# Shaping a helical minibinder against 5-oxoprolinase subunit A

A site made of loops offers a helical binder a mixture of aromatic rings, exposed backbone and charged side chains. The chemical problem is to cover the nonpolar surfaces without stranding polar groups that give up water when the proteins meet. Here the site belongs to bacterial 5-oxoprolinase subunit A, and the binder has 87 residues.

Target sequence: MRIDINADLGEGFGPYSIADDEALMPLITSANIACGYHAGDPVIMDRTVRLAQENGVDLGAHVSFPDRMGFGRRVIQMDATEIEKHVLYQLGALDAFARVTGQRIRHVNPHGALGNLASADAKTAEALVTAVRQFDPEIRFLVLPGSALEEAANAAGLSCWRLFLADRAYAKDGQLAPRALPGAVIKDEAAVLARLLKLLRDGVVVTIDGETIDMPVHSILVHSDTPGAAALAHAIRKALDDVGAAIVPLSKQA

Starting binder: SSKEKFLEVLKKVDEDFYEEIVDIIEVFEKNGDVLSISLNNFVFLFLRHHGDKIDPSVREVLEAALKYMKEEGLGSKEVIEFLEKIL

This is the structural model for those sequences.
């Protein structure tokens, strides 16, 4: 079995950061790098891209609405063409640093409000797909299974990588259970690891209602902005090693 | 409250930043991790906009922001320490 570990990185601004990118980069295999809209700036982007190279980590574009003050968590009303151009702009921004270091963007994972809309709304999803396809049709989407973004990418002949959140409960339809429901967010590390191990051994997850569903996945998210993120990443790597899984970047999942 | 004082002082100094901060607080008041990031960004952008010198009005805004952030447990340790150093 071949599996990726991903995290959101480069999400600082100016002199500050929200995560320890240097501690996390050696523990992951793909990075969702902020492109300067919700977070990041040219100095941070250059540093993050170089840190990924030093650690053999794939580059992914973590695109968002242009809302730094809201960390990309507010919807900005845009038509499909405007969304497309904002996505293309952010790809170009990250690509400049990728090219300078001889690297290439391998995936896109939208952030915050844009990510939520792309998962739920076909028009938003199609705008992202259009932008990525124009820019580089070899780029893949890192998406939640069954999302509008997965559907739009597949319809356009692009490939997707399926993301797993070990700390979030799933519903019987394969979607994430609403965050407000009791038990929707799983905070116990042992429970998170047990869910991950069951997924790796049996290819299944137990839903919030107790049903067992198939869950084919390619990548496991580590939340970079929580205390103990590095410790959890180490525990995930150990669990993957114990079941004989090869931890490899998304670009080597073929 | 420290929030009300911060907003009052900010409005007198820079109405554009005031309007944005009011919107941010309204949307994210119950989401302290996003609000913390927003306030970190505010400190950096506000200082970059108003220049290297901290005149009395800019200082008053930053002091009110610091008090609000500390009382509510908002903002990163780095930004809090930076503000404490320059104020």
């Amino acid at each position: 079995m071949r599996i990726d570990i991903n995290a959101d990185l480069g999400e600082g601004f100016g002199p500050y950061s929200i995560a320890d990118d240097e501690a996390l980069m050696p523990l992951i295999t793909s990075a969702n790098i902020a492109c300067g809209y919700h977070a990041g700036d040219p100095v941070i982007m250059d540093r993050t891209v170089r840190l990924a190279q030093e650690n053999g980590v794939d580059l992914g574009a973590h695109v968002s609405f242009p809302d730094r003050m809201g960390f990309g968590r507010r919807v900005i009303q845009m038509d499909a063409t405007e969304i497309e151009k904002h996505v293309l702009y952010q790809l170009g921004a990250l690509d400049a640093f990728a090219r300078v270091t001889g690297q290439r963007i391998r995936h896109v994972n939208p952030h915050g409000a844009l990510g939520n809309l792309a998962s739920a709304d076909a028009k938003t999803a199609e705008a992202l797909v259009t932008a990525v396809r124009q820019f580089d049709p070899e780029i893949r989407f890192l998406v939640l299974p069954g999302s509008a973004l997965e559907e739009a990418a597949n319809a356009a002949g692009l490939s997707c990588w399926r993301l797993f959140l070990a700390d979030r409960a799933y519903a019987k339809d394969g979607q994430l259970a609403p965050r407000a429901l009791p038990g929707a967010v799983i905070k116990d590390e042992a429970a998170v690891l047990a869910r991950l191990l069951k997924l790796l051994r049996d290819g299944v997850v137990v839903t919030i209602d107790g049903e067992t569903i198939d869950m084919p996945v390619h990548s496991i998210l580590v939340h970079s902005d929580t205390p103990g993120a590095a410790a959890l990443a180490h525990a995930i790597r150990k669990a993957l090693d114990d079941v004989g899984a090869a931890i490899v970047p998304l670009s080597k999942q073929a | 409250s420290s929030k009300e004082k911060f907003l009052e002082v900010l409005k007198k100094v820079d109405e554009d930043f005031y309007e944005e901060i009011v919107d941010i607080i309204e949307v994210f008041e119950k989401n302290g991790d996003v609000l913390s990031i927003s306030l970190n960004n505010f400190v950096f952008l506000f200082l970059r906009h108003h220049g290297d010198k901290i005149d009395p009005s800019v200082r008053e805004v930053l002091e009110a922001a610091l008090k609000y952030m500390k009382e509510e447990g908002l903002g990163s340790k780095e930004v809090i320490e930076f503000l404490e150093k320059i104020l």

All structures and effects described here come from computation, and none has been measured in the laboratory.

In the starting model, binder helix 2 lies along target residues M69, G70, R73 and R74. Helix 3 reaches target F13, Y16 and F71 and the backbone of R68 and M69, while helix 5 also meets Y16. Each step mutates the template, the best design so far, and is compared with it. Mutations always refer to the binder.

## The faces of helices 2 and 3

Step 1 makes L45N, and the modelled interaction gets weaker. In the template, this helix 3 leucine rests against target F13. Asparagine is similar in size but brings a polar amide to an aromatic surface, which probably suits it less well. The variant has no reliable placement on the target, so its contacts are unknown.

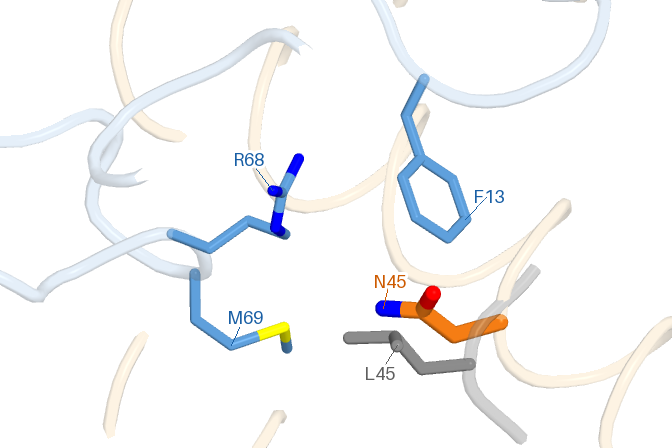
L45N beside target F13, R68 and M69, with the old side chain gray, the new one orange and target residues blue, as in the other close-ups. In every panel, a dashed line is a polar contact in that particular model; the text follows the consensus of the predictions, so the two can differ.

Step 2 combines I24S + N41E and is predicted to destabilize the complex. Binder I24 covers target M69 and R74, while N41 hydrogen bonds to the backbone of target R68. Serine offers less nonpolar surface, and glutamate cannot donate a hydrogen bond as an amide does. Either could matter, but the variant's position is too uncertain to tell.

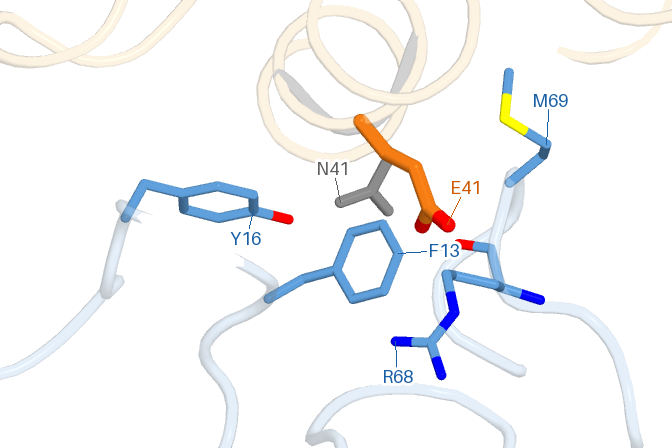
N41E near target F13, Y16, R68 and M69, with the variant laid onto the earlier design's pose.

## The rim near target S17 and R73

With E78D in step 3, the modelled interaction is essentially unchanged. This helix 5 position only grazes target S17 with either acid, so shortening it has little to disturb. The template stays.

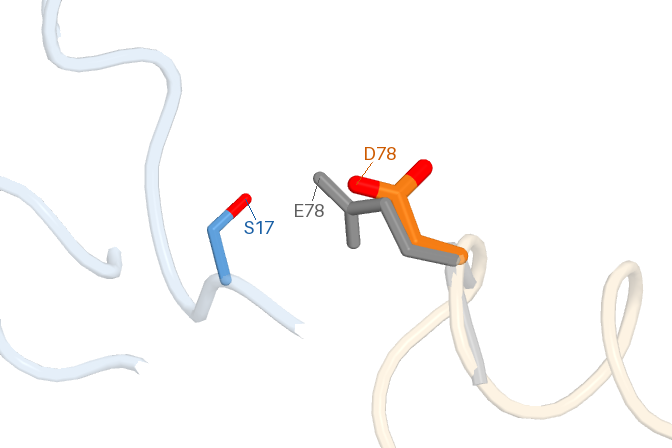
E78D beside target S17, with the old binder laid onto the new pose.

Step 4 introduces V34S, and the modelled interaction becomes much stronger. The loop valine lies against target R73, whereas serine hardly reaches it. Elsewhere, binder I21 gains contact with target M69, I24 with G70 and F82 with Y16, although F28 leaves R74. A smaller, polar loop residue may let the helices settle more closely, an inference drawn from where the gains appear. This variant becomes the template.

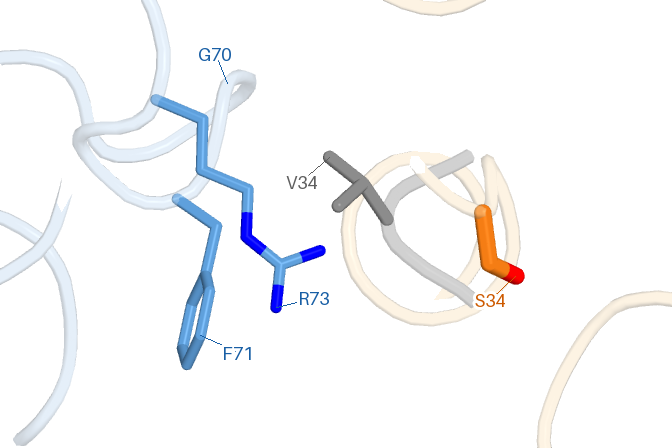
V34S with target G70, F71 and R73.

## Charged and nonpolar contacts across the site

The pair D23Y + F82L in step 5 is predicted to destabilize the complex greatly. Binder D23 forms a salt bridge with target R74 in the template, and F82 lies against target Y16. One mutation removes a charge and the other an aromatic ring. With no dependable model of the bound variant, their shares cannot be separated.

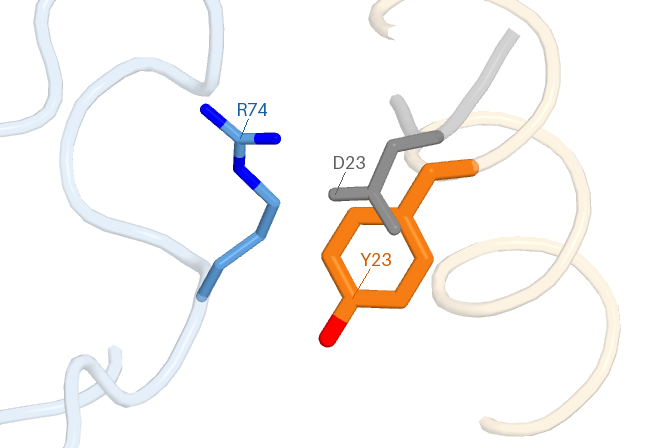
D23Y beside target R74.

Step 6, L45D + V79N, weakens the modelled interaction. Binder L45 now spans target F13, R68 and M69. Aspartate keeps M69 and forms a salt bridge with R68 but loses F13, while N79 still meets target Y16. The new ion pair apparently cannot repay the loss of nonpolar surface at these positions.

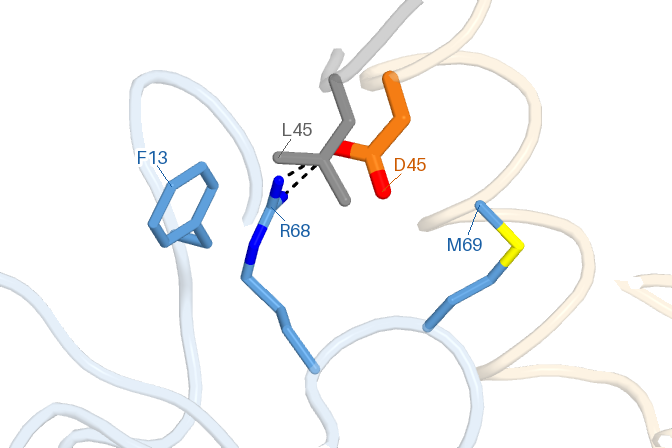
L45D among target F13, R68 and M69.

N40D + E78K, in step 7, has no appreciable effect on predicted stability. Binder position 40 lacks a persistent target contact before and after, and position 78 still only brushes target S17. Binder I37 picks up target D225 as F44 leaves G14 and P15. Even reversed charge seems tolerable at the rim, and the template is retained.

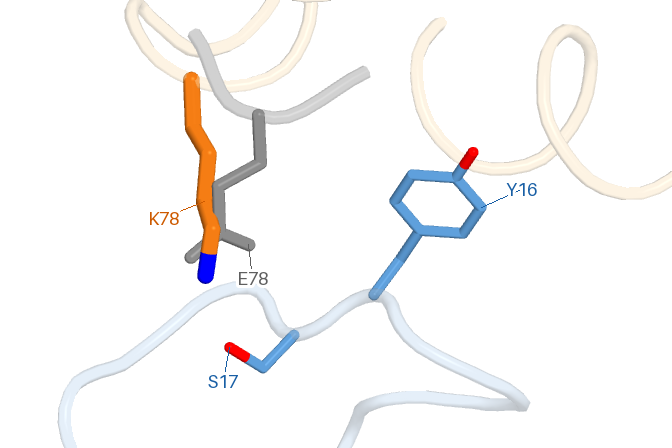
E78K near target Y16 and S17.

Step 8 makes E20T + F82E, which is predicted to destabilize the complex. Binder E20 sits close to the like charge of target D67, but it also contacts M69 and forms a salt bridge with R74. Threonine keeps only M69, removing attraction along with repulsion. Meanwhile, E82 scarcely reaches the target Y16 ring that phenylalanine covered. Either loss could contribute.

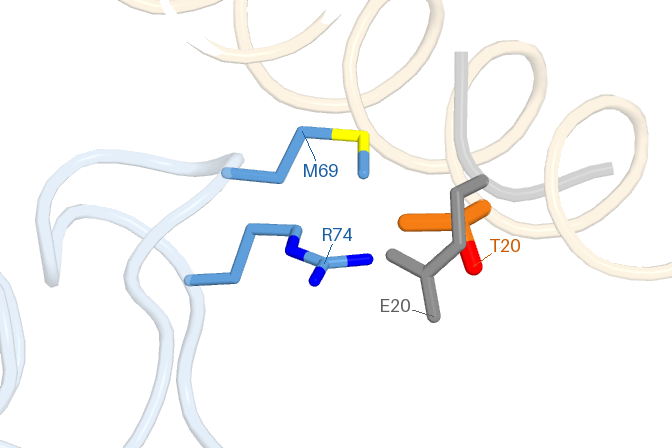
E20T with target M69 and R74.

## Around target M69, G70 and F71

In step 9, I24W + S38I makes the modelled interaction much weaker. Binder I24 fits against target M69, G70 and R74, and S38 hydrogen bonds to the backbone of M69. Tryptophan may be too large so near the target's main chain, and isoleucine has no hydroxyl. These remain conjectures, since the variant finds no convincing bound arrangement.

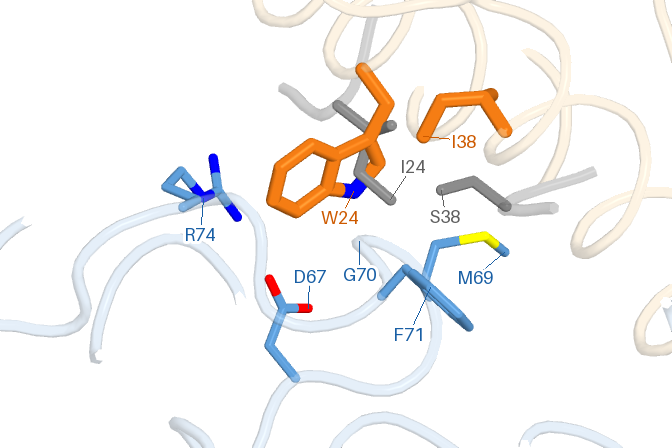
I24W + S38I among target D67, M69, G70, F71 and R74.

A large predicted destabilization follows E20L + I37L in step 10. Leucine at 20 cannot form the salt bridge with target R74. At 37, it moves the branch point of a side chain that rests on target I18 and F71, so even this conservative exchange could matter. The binding geometry is again unresolved, and neither mutation can be singled out.

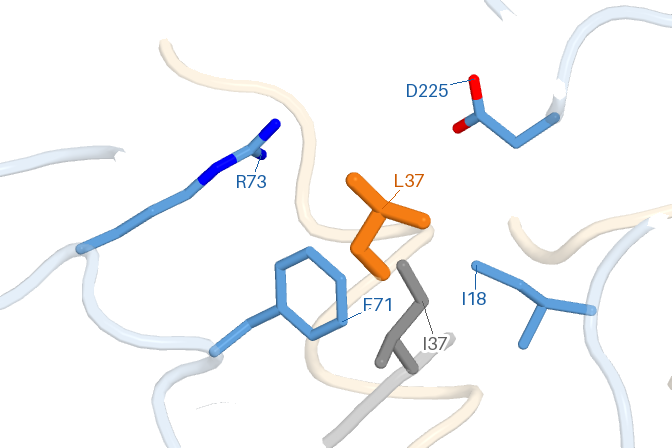
I37L near target I18, F71, R73 and D225.

Step 11 tests N41K + F42L, and the modelled interaction weakens sharply. Lysine gives up the hydrogen bond from binder N41 to the target R68 backbone and lies against F71 instead. Position 42 goes from grazing target M69 to packing against it. Binder L47, R48 and D52 now engage target Y16, while I21 leaves M69 and F28 leaves G70. The pattern suggests a shifted binder whose new contacts do not replace the old ones.

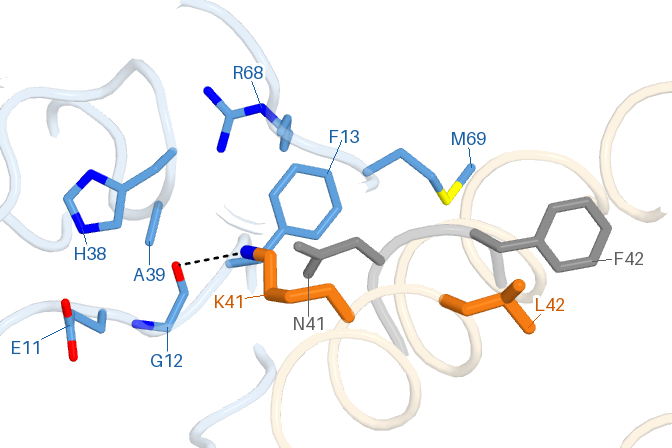
N41K + F42L with target E11, G12, F13, H38, A39, R68 and M69.

## The target F13 patch and the flanking loops

Step 12, L45K + S76A, is predicted to destabilize the complex. Of the leucine's partners on the target, lysine keeps M69 but loses F13 and R68, whose positive charge may repel it. The binder's loop residue 76 loses only a marginal touch on target S17. Although binder N41 gains M69, F44 leaves F13 and G14, and F82 leaves Y16. Poorer coverage of the aromatic surface is a plausible cause.

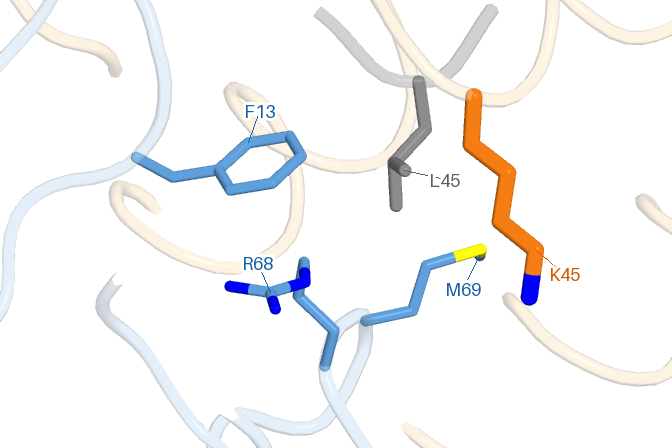
L45K among target F13, R68 and M69.

The modelled interaction holds about level with N31I + E78D in step 13. Binder position 31, in helix 2, skims target R73 and as isoleucine also skims R179, while D78 drifts from S17. A salt bridge appears between binder D33 and target R73 without evident benefit, perhaps because it competes with water. Neither mutation is kept.

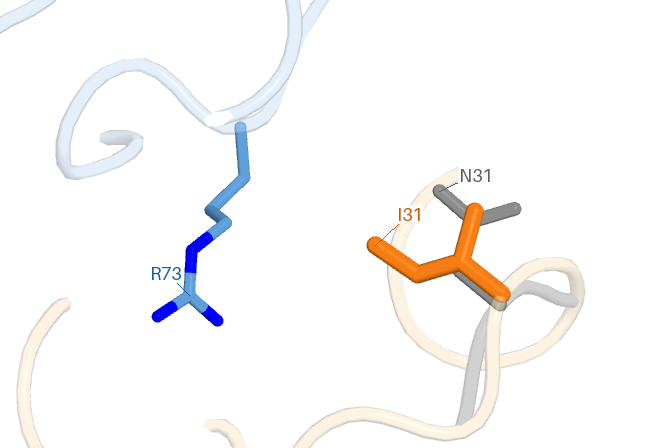
N31I beside target R73.

Step 14 introduces L45Y + V79I and is predicted to destabilize the complex severely. Tyrosine reaches the same target residues as leucine, F13, R68 and M69. However, binder I79 loses target Y16, and F44 loses G14 and P15. The bulkier ring might displace its neighbors, but the contacts do not fully explain so large an effect, and V79I may share in it.

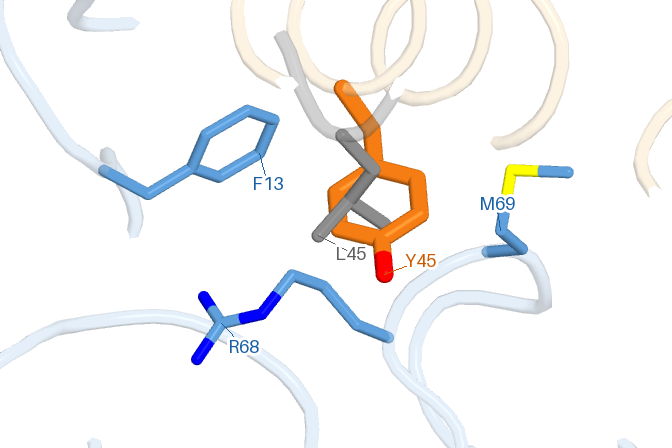
L45Y among target F13, R68 and M69.

## Helices 2 and 3 between target Y16 and R74

Step 15 pairs I24V + R48I, and the modelled interaction gets far stronger. Valine preserves the contacts with target M69, G70 and R74 using less bulk. In helix 3, an arginine that barely reaches target G14 gives way to an isoleucine lying against F13 and Y16. Binder N40 gains target I18, N41 gains F13 and F42 gains M69. In exchange, I37 leaves I18, F44 leaves G14, and S38 loses its backbone hydrogen bond.

Nonpolar coverage of the aromatic rings is an appealing explanation, but neither mutation is tested alone, so the credit belongs to the pair. Both pass into the template.

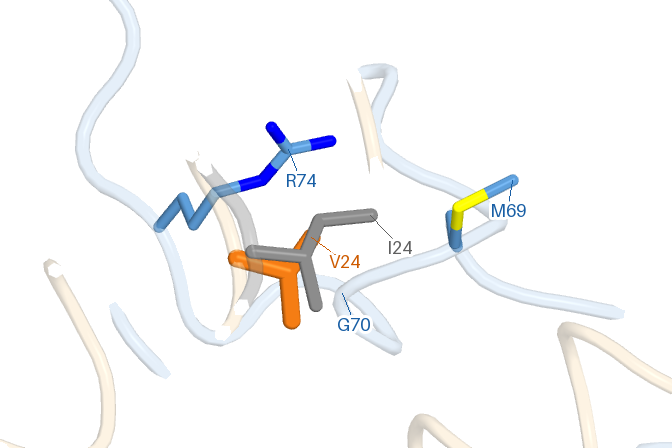
I24V against target M69, G70 and R74.

With D23S + N40D in step 16, the modelled interaction becomes much weaker. The salt bridge from binder position 23 to target R74 is reduced to a hydrogen bond, and D40 loses target I18. Binder N41 also leaves F13 and F44 leaves S17. A salt bridge from binder D33 to target R179 and the restored S38 hydrogen bond do not compensate. N40D seemed harmless in step 7, but position 40 had no steady contact then, so either mutation could be costly here.

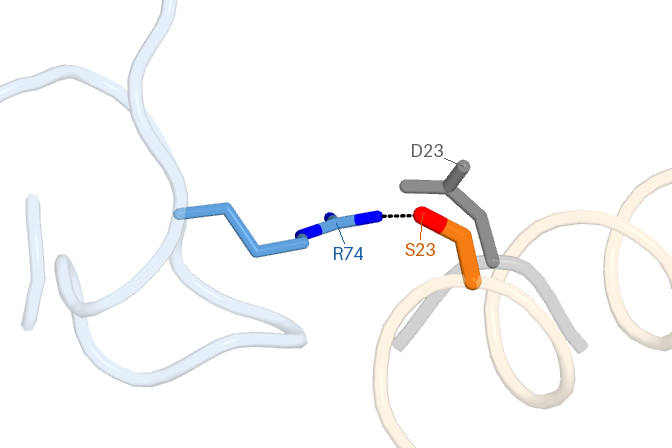
D23S beside target R74.

## The resulting complex

The best design is the template from step 15, carrying I24V + V34S + R48I. Its modelled interaction is much stronger than that of the starting binder, and its interface is predicted with confidence.

Final binder: SSKEKFLEVLKKVDEDFYEEIVDVIEVFEKNGDSLSISLNNFVFLFLIHHGDKIDPSVREVLEAALKYMKEEGLGSKEVIEFLEKIL

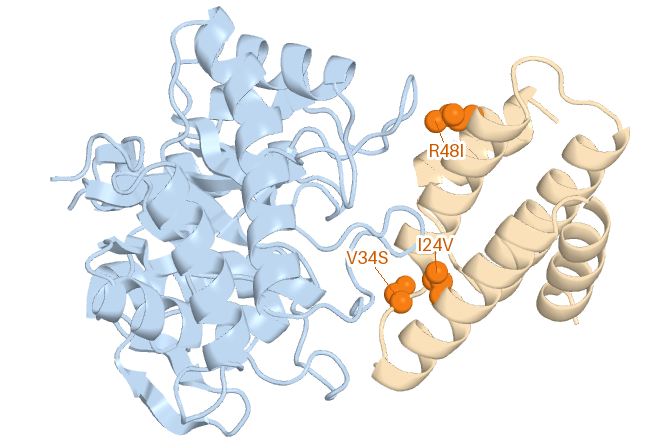
The whole final complex, with the target pale blue, the binder pale orange and side chains that differ from the start as orange spheres.

## What this target asks of a binder

The predictions favor a nonpolar face over target F13 and Y16, supplied by binder F44, L45, L47, I48 and F82. Leucine is preferred at 45, where every variant with a polar, charged or larger residue has a weaker modelled interaction, although most carry another mutation.

Along target M69 to F71, the favored design uses a compact nonpolar residue at binder position 24, supported by F17, I21, F28, I37 and F42. It keeps an amide at 41 for the target R68 backbone and acids at 20 and 23 for target R74. These preferences rest on paired mutations or on the model alone, whereas the predicted benefit of serine over valine at 34 is isolated.

The predictions discourage bulk at 24, charge at 41 or 45, and loss of the ring at 82 or the acids facing target R74. Rim positions 31 and 78 appear tolerant, and an added salt bridge offers no assurance of a stronger predicted interaction.